# Side-chain changes in a minibinder against a nickel-type superoxide dismutase maturation protease

The target was the nickel-type superoxide dismutase maturation protease from Prochlorococcus, or possibly one domain of it. The site combined a largely hydrophobic helix near its N-terminus with strands and loops bearing both charged and nonpolar side chains.

Target sequence: MMPTANWRSLFLLLSGLRRHARVDGDSMSPCLAPGDLVIFQPITSDDSRLKAGCVVVVRHPLQPATLLIKRLIAINNSGLELRGDNERASTDSRHFGLVNRDSLLGIAECVWRVPFSA

The binder was a 65-residue minibinder with two helices joined by a loop.

Starting sequence: SMSLEAAERLGRRIKRDLTPFAERVAARAGYDYGDTPEQARRASLAYILNSINHLFDELVEELAS

Predicted starting complex, target first:
């Protein structure tokens, strides 16, 4: 389960060392819910943090102004295999194939969760 | 130790001064397919400002103790 954001996350976001994105849809439920804000660490060249199991943020292959937030299943020479945690609600590599590694923006680190009827 | 009133005044001043910066950071929010940039910006700003408020409220309480 992804950790909840804290004051360190706020500092890193405000300083520009982290980026953030709003989740829509429930393809990553229960890890991420619609309305959540994912805070992610921008990717670097030869990034050793990038491993199967990470939640990643990539440029959407069909609508490049938006992002795709999915779990990294595999890395290979042809690209990244991505999958949503909620199989029934996810359109991912099972539907559109591998995502180009150049589309990778970062690795999710923590989340500001939407305060429903908590 | 600082008085509760002085700590509260300092906290309000800091929150006010951080608001324009929070607005600039919120404007850079990404959003996934099916969302809009306005919704993402608005949500980001709300979370950032709320986090700032909680941080400084905790700090004020600690300084006044």
């Amino acid at each position: 389960m992804m950790p909840t954001a804290n004051w360190r996350s706020l500092f890193l976001l405000l300083s520009g060392l982290r980026r953030h994105a709003r989740v829509d849809g429930d393809s990553m439920s229960p890890c991420l819910a619609p309305g959540d804000l994912v805070i992610f660490q921008p990717i670097t060249s030869d990034d050793s943090r990038l491993k199967a199991g990470c939640v990643v943020v990539v440029r959407h292959p069909l609508q490049p102004a938006t992002l795709l937030i999915k779990r990294l299943i595999a890395i290979n020479n042809s690209g990244l295999e991505l999958r949503g945690d909620n199989e029934r609600a996810s359109t991912d590599s099972r539907h559109f194939g591998l995502v180009n590694r150049d589309s990778l923006l970062g690795i999710a680190e923590c989340v500001w969760r939407v305060p429903f009827s908590a | 130790s600082m008085s509760l009133e002085a700590a509260e005044r300092l906290g309000r001043r800091i929150k006010r001064d951080l608001t324009p910066f929070a607005e600039r950071v919120a404007a850079r929010a990404g959003y996934d397919y099916g969302d809009t940039p306005e919704q993402a910006r608005r949500a980001s700003l709300a979370y950032i400002l709320n986090s700032i408020n909680h941080l400084f409220d905790e700090l004020v309480e600690e300084l006044a103790s």

All structures and binding effects were computed, not measured, and may be mistaken. Each trial altered the best design so far, called the reference, and was compared with it. The first reference was the starting design, which could not be placed reliably on the target.

## The connecting loop and its flanking helices

In trial 1, the A26N variant had a weaker predicted bond with the target than the reference. Binder position 26 lay in the first helix. Neither design had a dependable pose, so no contact could explain the result, and Ala26 was kept.

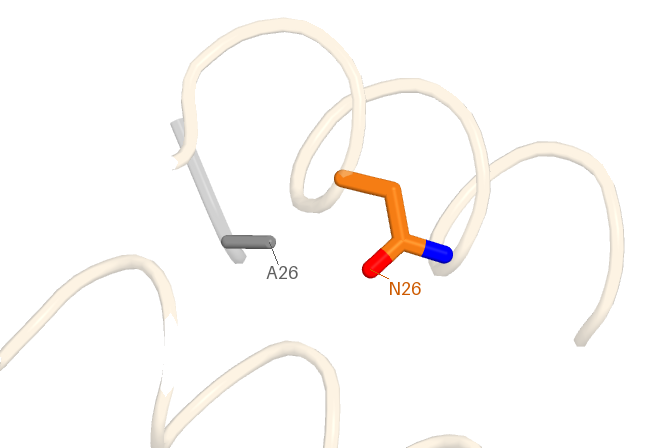
A26N, with the old binder laid onto the new pose, the old side chain gray and the new one orange; target residues, blue in close-ups, are too distant to appear here. Only one of the repeated predictions is pictured each time, with dashes for its possible hydrogen bonds; some don't hold up in repeat predictions, and the text doesn't count them.

After A29E and Y47F in trial 2, the modelled interface was plausibly less stable. The changes added a negative charge to the binder's loop and removed a hydroxyl from its second helix. The placement remained uncertain, leaving the cause open, and both were dropped.

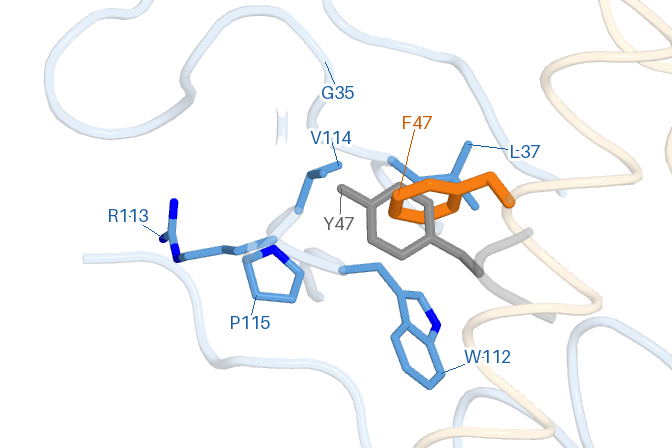
Y47F with target residues including Gly35, Leu37, Trp112 and Val114.

With F21Y and D35E in trial 3, affinity was predicted to increase. The binder now adopted a well-defined pose, in which its Tyr21, on the first helix, rested against target Leu14 and its Glu35, in the loop, formed a salt bridge with target Arg22. Glutamate reaches one carbon farther than aspartate, which may have eased that pairing, although neither change was tested alone. Both were carried forward.

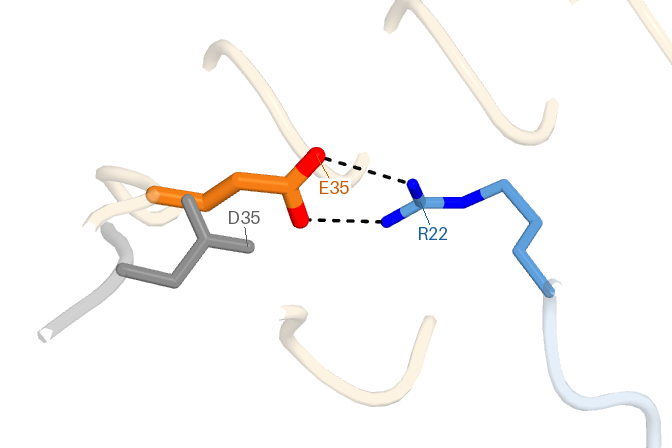
D35E and target Arg22, with the old binder laid onto the new pose.

## The hydrophobic face of the helices

After A40W and L55R in trial 4, the binder was expected to hold the target far more loosely than the reference did. On the binder's second helix, Ala40 had only grazed target Arg22, whereas Leu55 had nestled among target Asn6, Trp7, Leu10 and Trp112. The variant lost its defined pose. A charge in that mostly nonpolar patch was a likely cause, though the bulky tryptophan may have contributed. Neither change was kept.

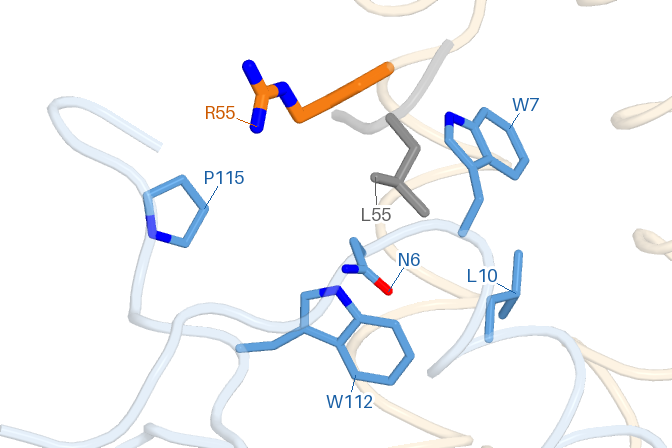
L55R laid onto the earlier design's pose, with target Asn6, Trp7, Leu10, Trp112 and Pro115.

Trial 5 changed the binder by A40G and S51M, and predicted binding was enhanced. On the second helix, Ser51 had touched only target Trp112, while methionine also reached target Leu10 and Ile39, as suits a long, flexible, nonpolar side chain. Binder Gly40 made no lasting contact.

The loop contacts also rearranged. Target Arg22 lost its bonds to binder Gly30 and Asp32 but gained a backbone hydrogen bond with binder Tyr33, and Asp32 left the like-charged target Asp24 for target Leu67. Fuller hydrophobic packing was thus a plausible but unisolated explanation. The double variant became the reference.

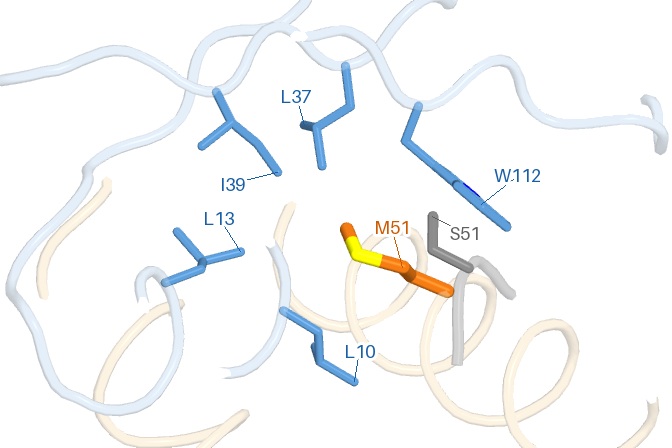
S51M with target Leu10, Leu13, Leu37, Ile39 and Trp112.

Carrying N50F, M51N and L55H in trial 6, the binder was predicted to bind far worse than the reference. Its Asn50 had hydrogen-bonded to target Trp112, and its Met51 and Leu55 had covered target Leu10 and Trp112. The variant could not be placed with confidence. Removing the hydrogen-bonding group while making two hydrophobic residues polar probably mismatched this surface, but the individual costs were unknown. All three changes were discarded.

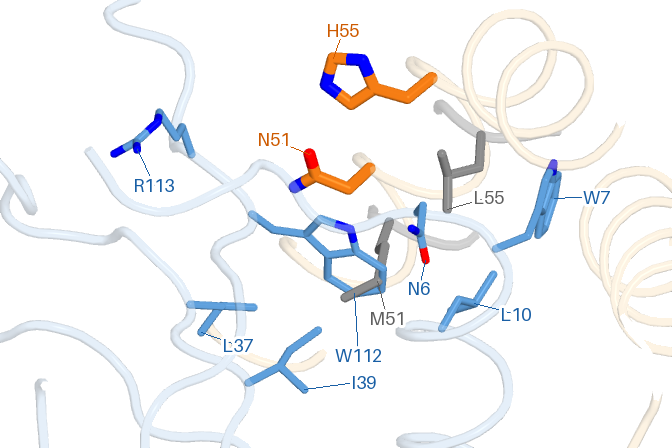
M51N and L55H with target residues including Trp7, Leu10, Ile39 and Trp112.

In the L18R variant of trial 7, the computed bond with the target was far weaker. Leu18, on the binder's first helix, had leaned against target Leu14, but arginine found no stable partner. The pose shifted, bringing binder Arg28 into hydrogen bonds with the backbone of target Leu13 and Leu14 and breaking the bond from binder Tyr33 to target Arg22. The new contacts apparently could not replace the leucine pairing and the original fit, and Leu18 stayed.

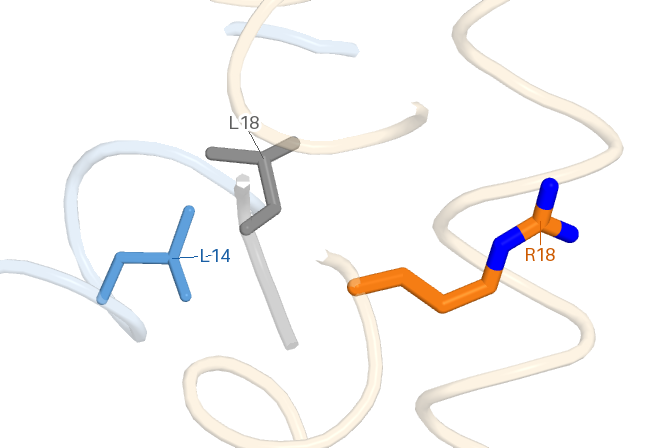
L18R beside target Leu14.

## The second helix near target Trp7 and Trp112

The modelled interface after N50W, in trial 8, was plausibly less stable. The new tryptophan lay against target Trp112, Val114 and Pro115 but lacked the asparagine's hydrogen bond to Trp112. Binder Met51 also lost contact with target Ile39, as did binder Leu59 with target Trp7. A compact polar residue seemed to fit better than a large ring that disturbed other packing, and Asn50 was retained.

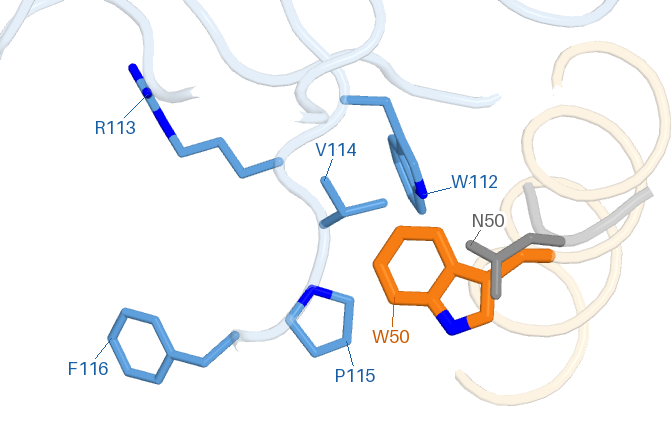
N50W with target Trp112, Arg113, Val114, Pro115 and Phe116.

With H54Y in trial 9, affinity was expected to stay about the same. Tyrosine met target Trp112 and Pro115 as histidine had, suggesting that either ring could serve. Contacts from binder Leu55 to target Trp112 and from binder Leu59 to target Trp7 disappeared without evident net cost. The reference was unchanged.

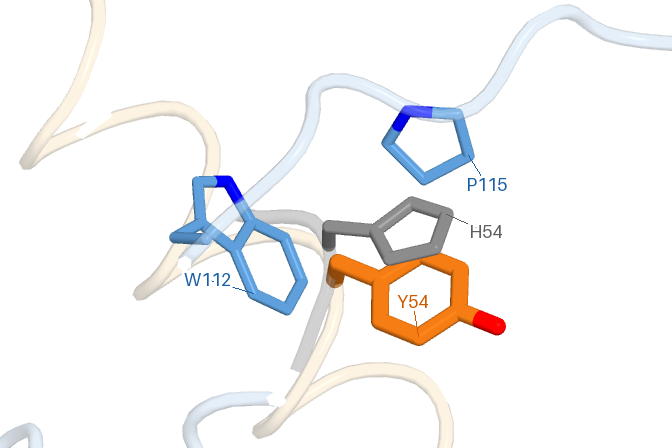
H54Y with target Trp112 and Pro115.

After A22Q and F56I in trial 10, the binder's predicted hold on the target was far looser. Position 22, on its first helix, still only brushed target Leu14, and position 56, on its second, still lay against target Trp7. Binder Leu55 lost contact with target Trp112, but that had been tolerated in trial 9. The contacts did not explain so large a decline, and neither change was adopted.

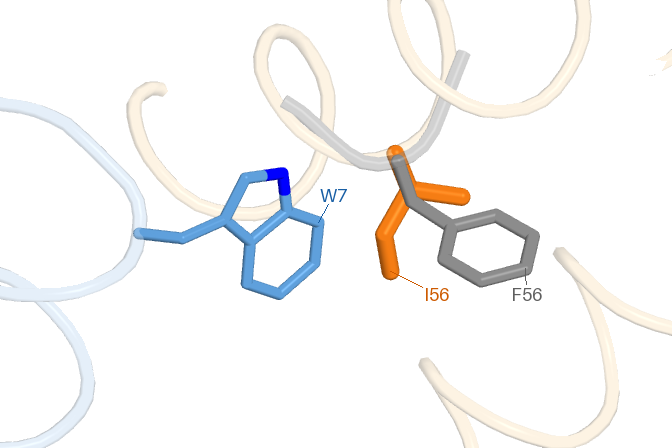
F56I beside target Trp7.

Trial 11 introduced M51H and I52W, and a large impairment of predicted binding followed. Binder Met51 had spanned target Leu10, Ile39 and Trp112, with binder Ile52 also against Leu10. No reliable pose remained. A polar ring at position 51, excess bulk at 52, or both may have spoiled this close nonpolar fit, and the pair was rejected.

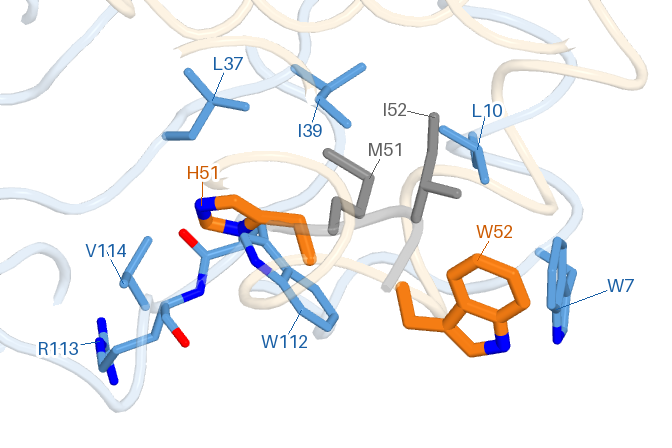
M51H and I52W laid onto the earlier design's pose, with target residues including Trp7, Leu10, Ile39 and Trp112.

Carrying F56T in trial 12, the binder was predicted to bind far better than the reference. Its Phe56 had pressed against target Trp7, whereas threonine scarcely reached it, and the hydrogen bond from binder Tyr33 to the backbone of target Arg22 was lost. No added contact accounted for the gain. The phenyl ring may have hindered the helix from settling beside Trp7. If so, the glutamine or isoleucine in trial 10 carried a cost of its own, since that variant also lacked the ring. Thr56 entered the reference.

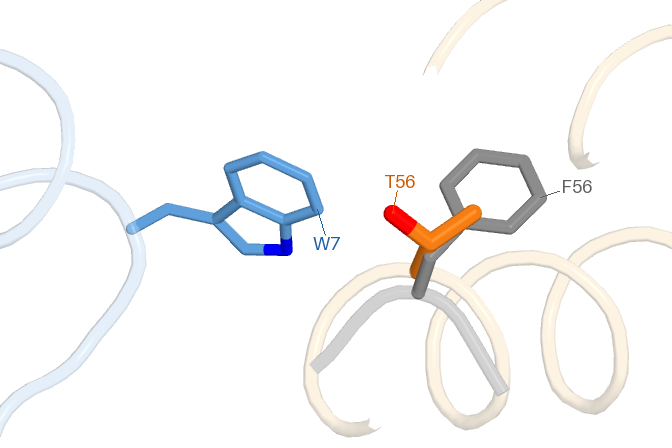
F56T beside target Trp7.

In trial 13, the L55A variant had a far weaker predicted bond with the target. Alanine still touched target Trp7 and hydrogen-bonded to it through the backbone, but no longer reached target Asn6, Leu10 or Trp112. New contacts from binder Leu18 to target Trp7 and binder Ile52 to target Leu14 did not compensate. This single change suggested that the patch needed leucine's nonpolar bulk, consistent with the earlier variants containing arginine or histidine there. Leu55 was kept.

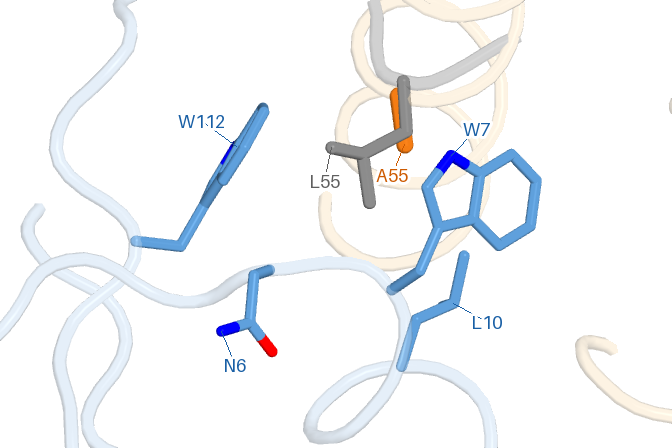
L55A with target Asn6, Trp7, Leu10 and Trp112.

After H54L in trial 14, the modelled interface was plausibly as stable as before. Leucine took over the histidine's contact with target Trp112. Together with trial 9, this implied that binder position 54 required neither a ring nor a polar group. His54 remained in the reference.

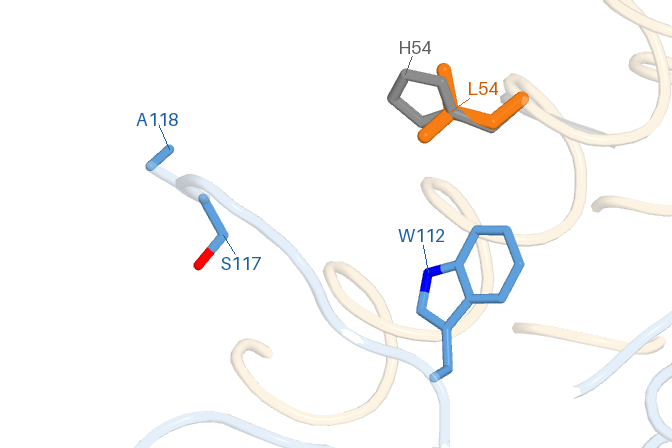
H54L with target Trp112, Ser117 and Ala118.

## The surface around target Arg22

With Y33P, G40A and Y47L in trial 15, affinity was predicted to rise. On the binder's second helix, Leu47 kept the tyrosine's contacts with target Arg22 and Leu37, while giving up target Val114 and a hydrogen bond to the backbone of target Gly35. The restored Ala40 skimmed target Arg22. In the binder's loop, Pro33 lightly touched target Gln63 and Thr66, as tyrosine had, along with target Asp24, and binder Gly30 regained its backbone hydrogen bond to target Arg22.

Proline restricts a loop and alanine favors a helix more than glycine does, so a steadier backbone may have helped. No single change could be credited, and all three were carried forward.

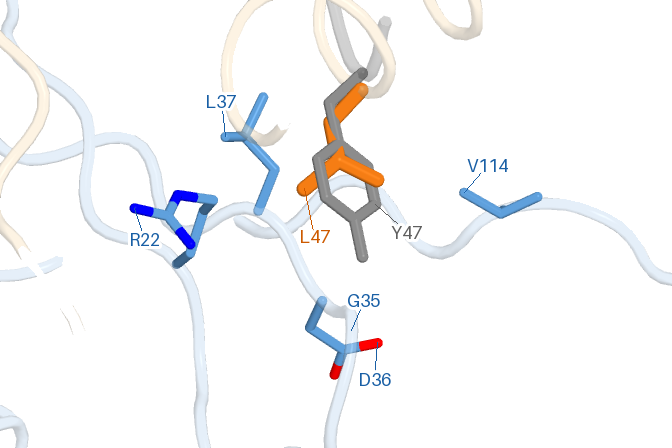
Y47L with target Arg22, Gly35, Asp36, Leu37 and Val114.

After A43Y and T56L in trial 16, the binder was expected to hold the target about as tightly as the reference did. Tyr43, on its second helix, lay against target Arg22 as alanine had. Binder Leu56 restored fuller contact with target Trp7, while binder Leu55 lost target Trp112. Unless the changes offset each other, position 56 could accept leucine as well as threonine, so small size alone might not explain trial 12. Neither change was kept.

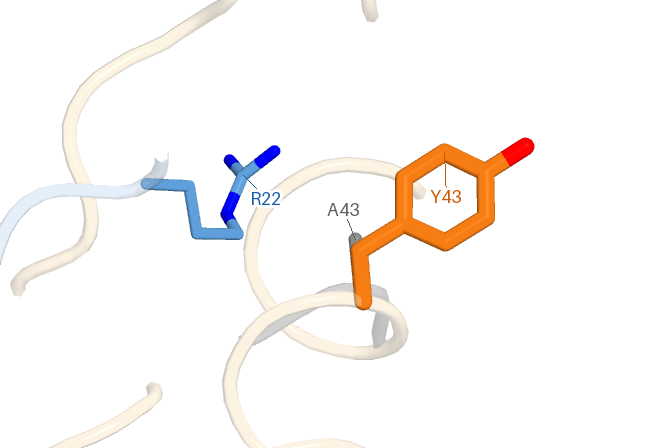
A43Y beside target Arg22.

## The complete interface

The best design overall came from trial 15 and differed from the start by F21Y, Y33P, D35E, Y47L, S51M and F56T. Its predicted binding was far better than that of the starting design, and its interface was modelled with confidence.

Final sequence: SMSLEAAERLGRRIKRDLTPYAERVAARAGYDPGETPEQARRASLALILNMINHLTDELVEELAS

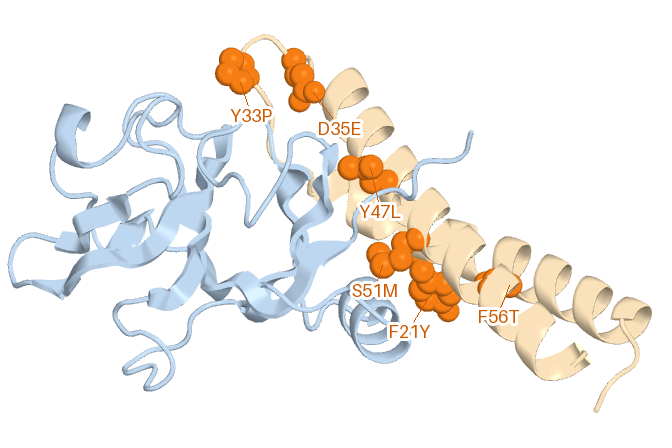
The whole final complex, with the target pale blue, the binder pale orange and the side chains that differ from the start as orange spheres.

The predictions favored a nonpolar binder face, with Leu55 against target Trp7, Leu10 and Trp112, and Leu18 against target Leu14. Single changes supported both leucines. Binder Met51, Ile52, Leu47 and Tyr21 extended that face, though they were tested only in combinations. The favored polar contacts were a hydrogen bond from the compact binder Asn50 to target Trp112 and a network around target Arg22, comprising salt bridges from binder Asp32 and Glu35 and hydrogen bonds from binder Ser44 and the Gly30 backbone.

On the binder, the predictions tolerated histidine, tyrosine or leucine at position 54 and strongly preferred threonine to phenylalanine at 56. They disfavored arginine at 18, tryptophan at 50, alanine at 55, and the combinations that put polar or charged residues at 51 or 55. Overall, the predictions favored medium-sized hydrophobic side chains on the target's nonpolar patch and acidic partners for its Arg22, with no sign that larger aromatic side chains on the binder's second helix raised predicted affinity.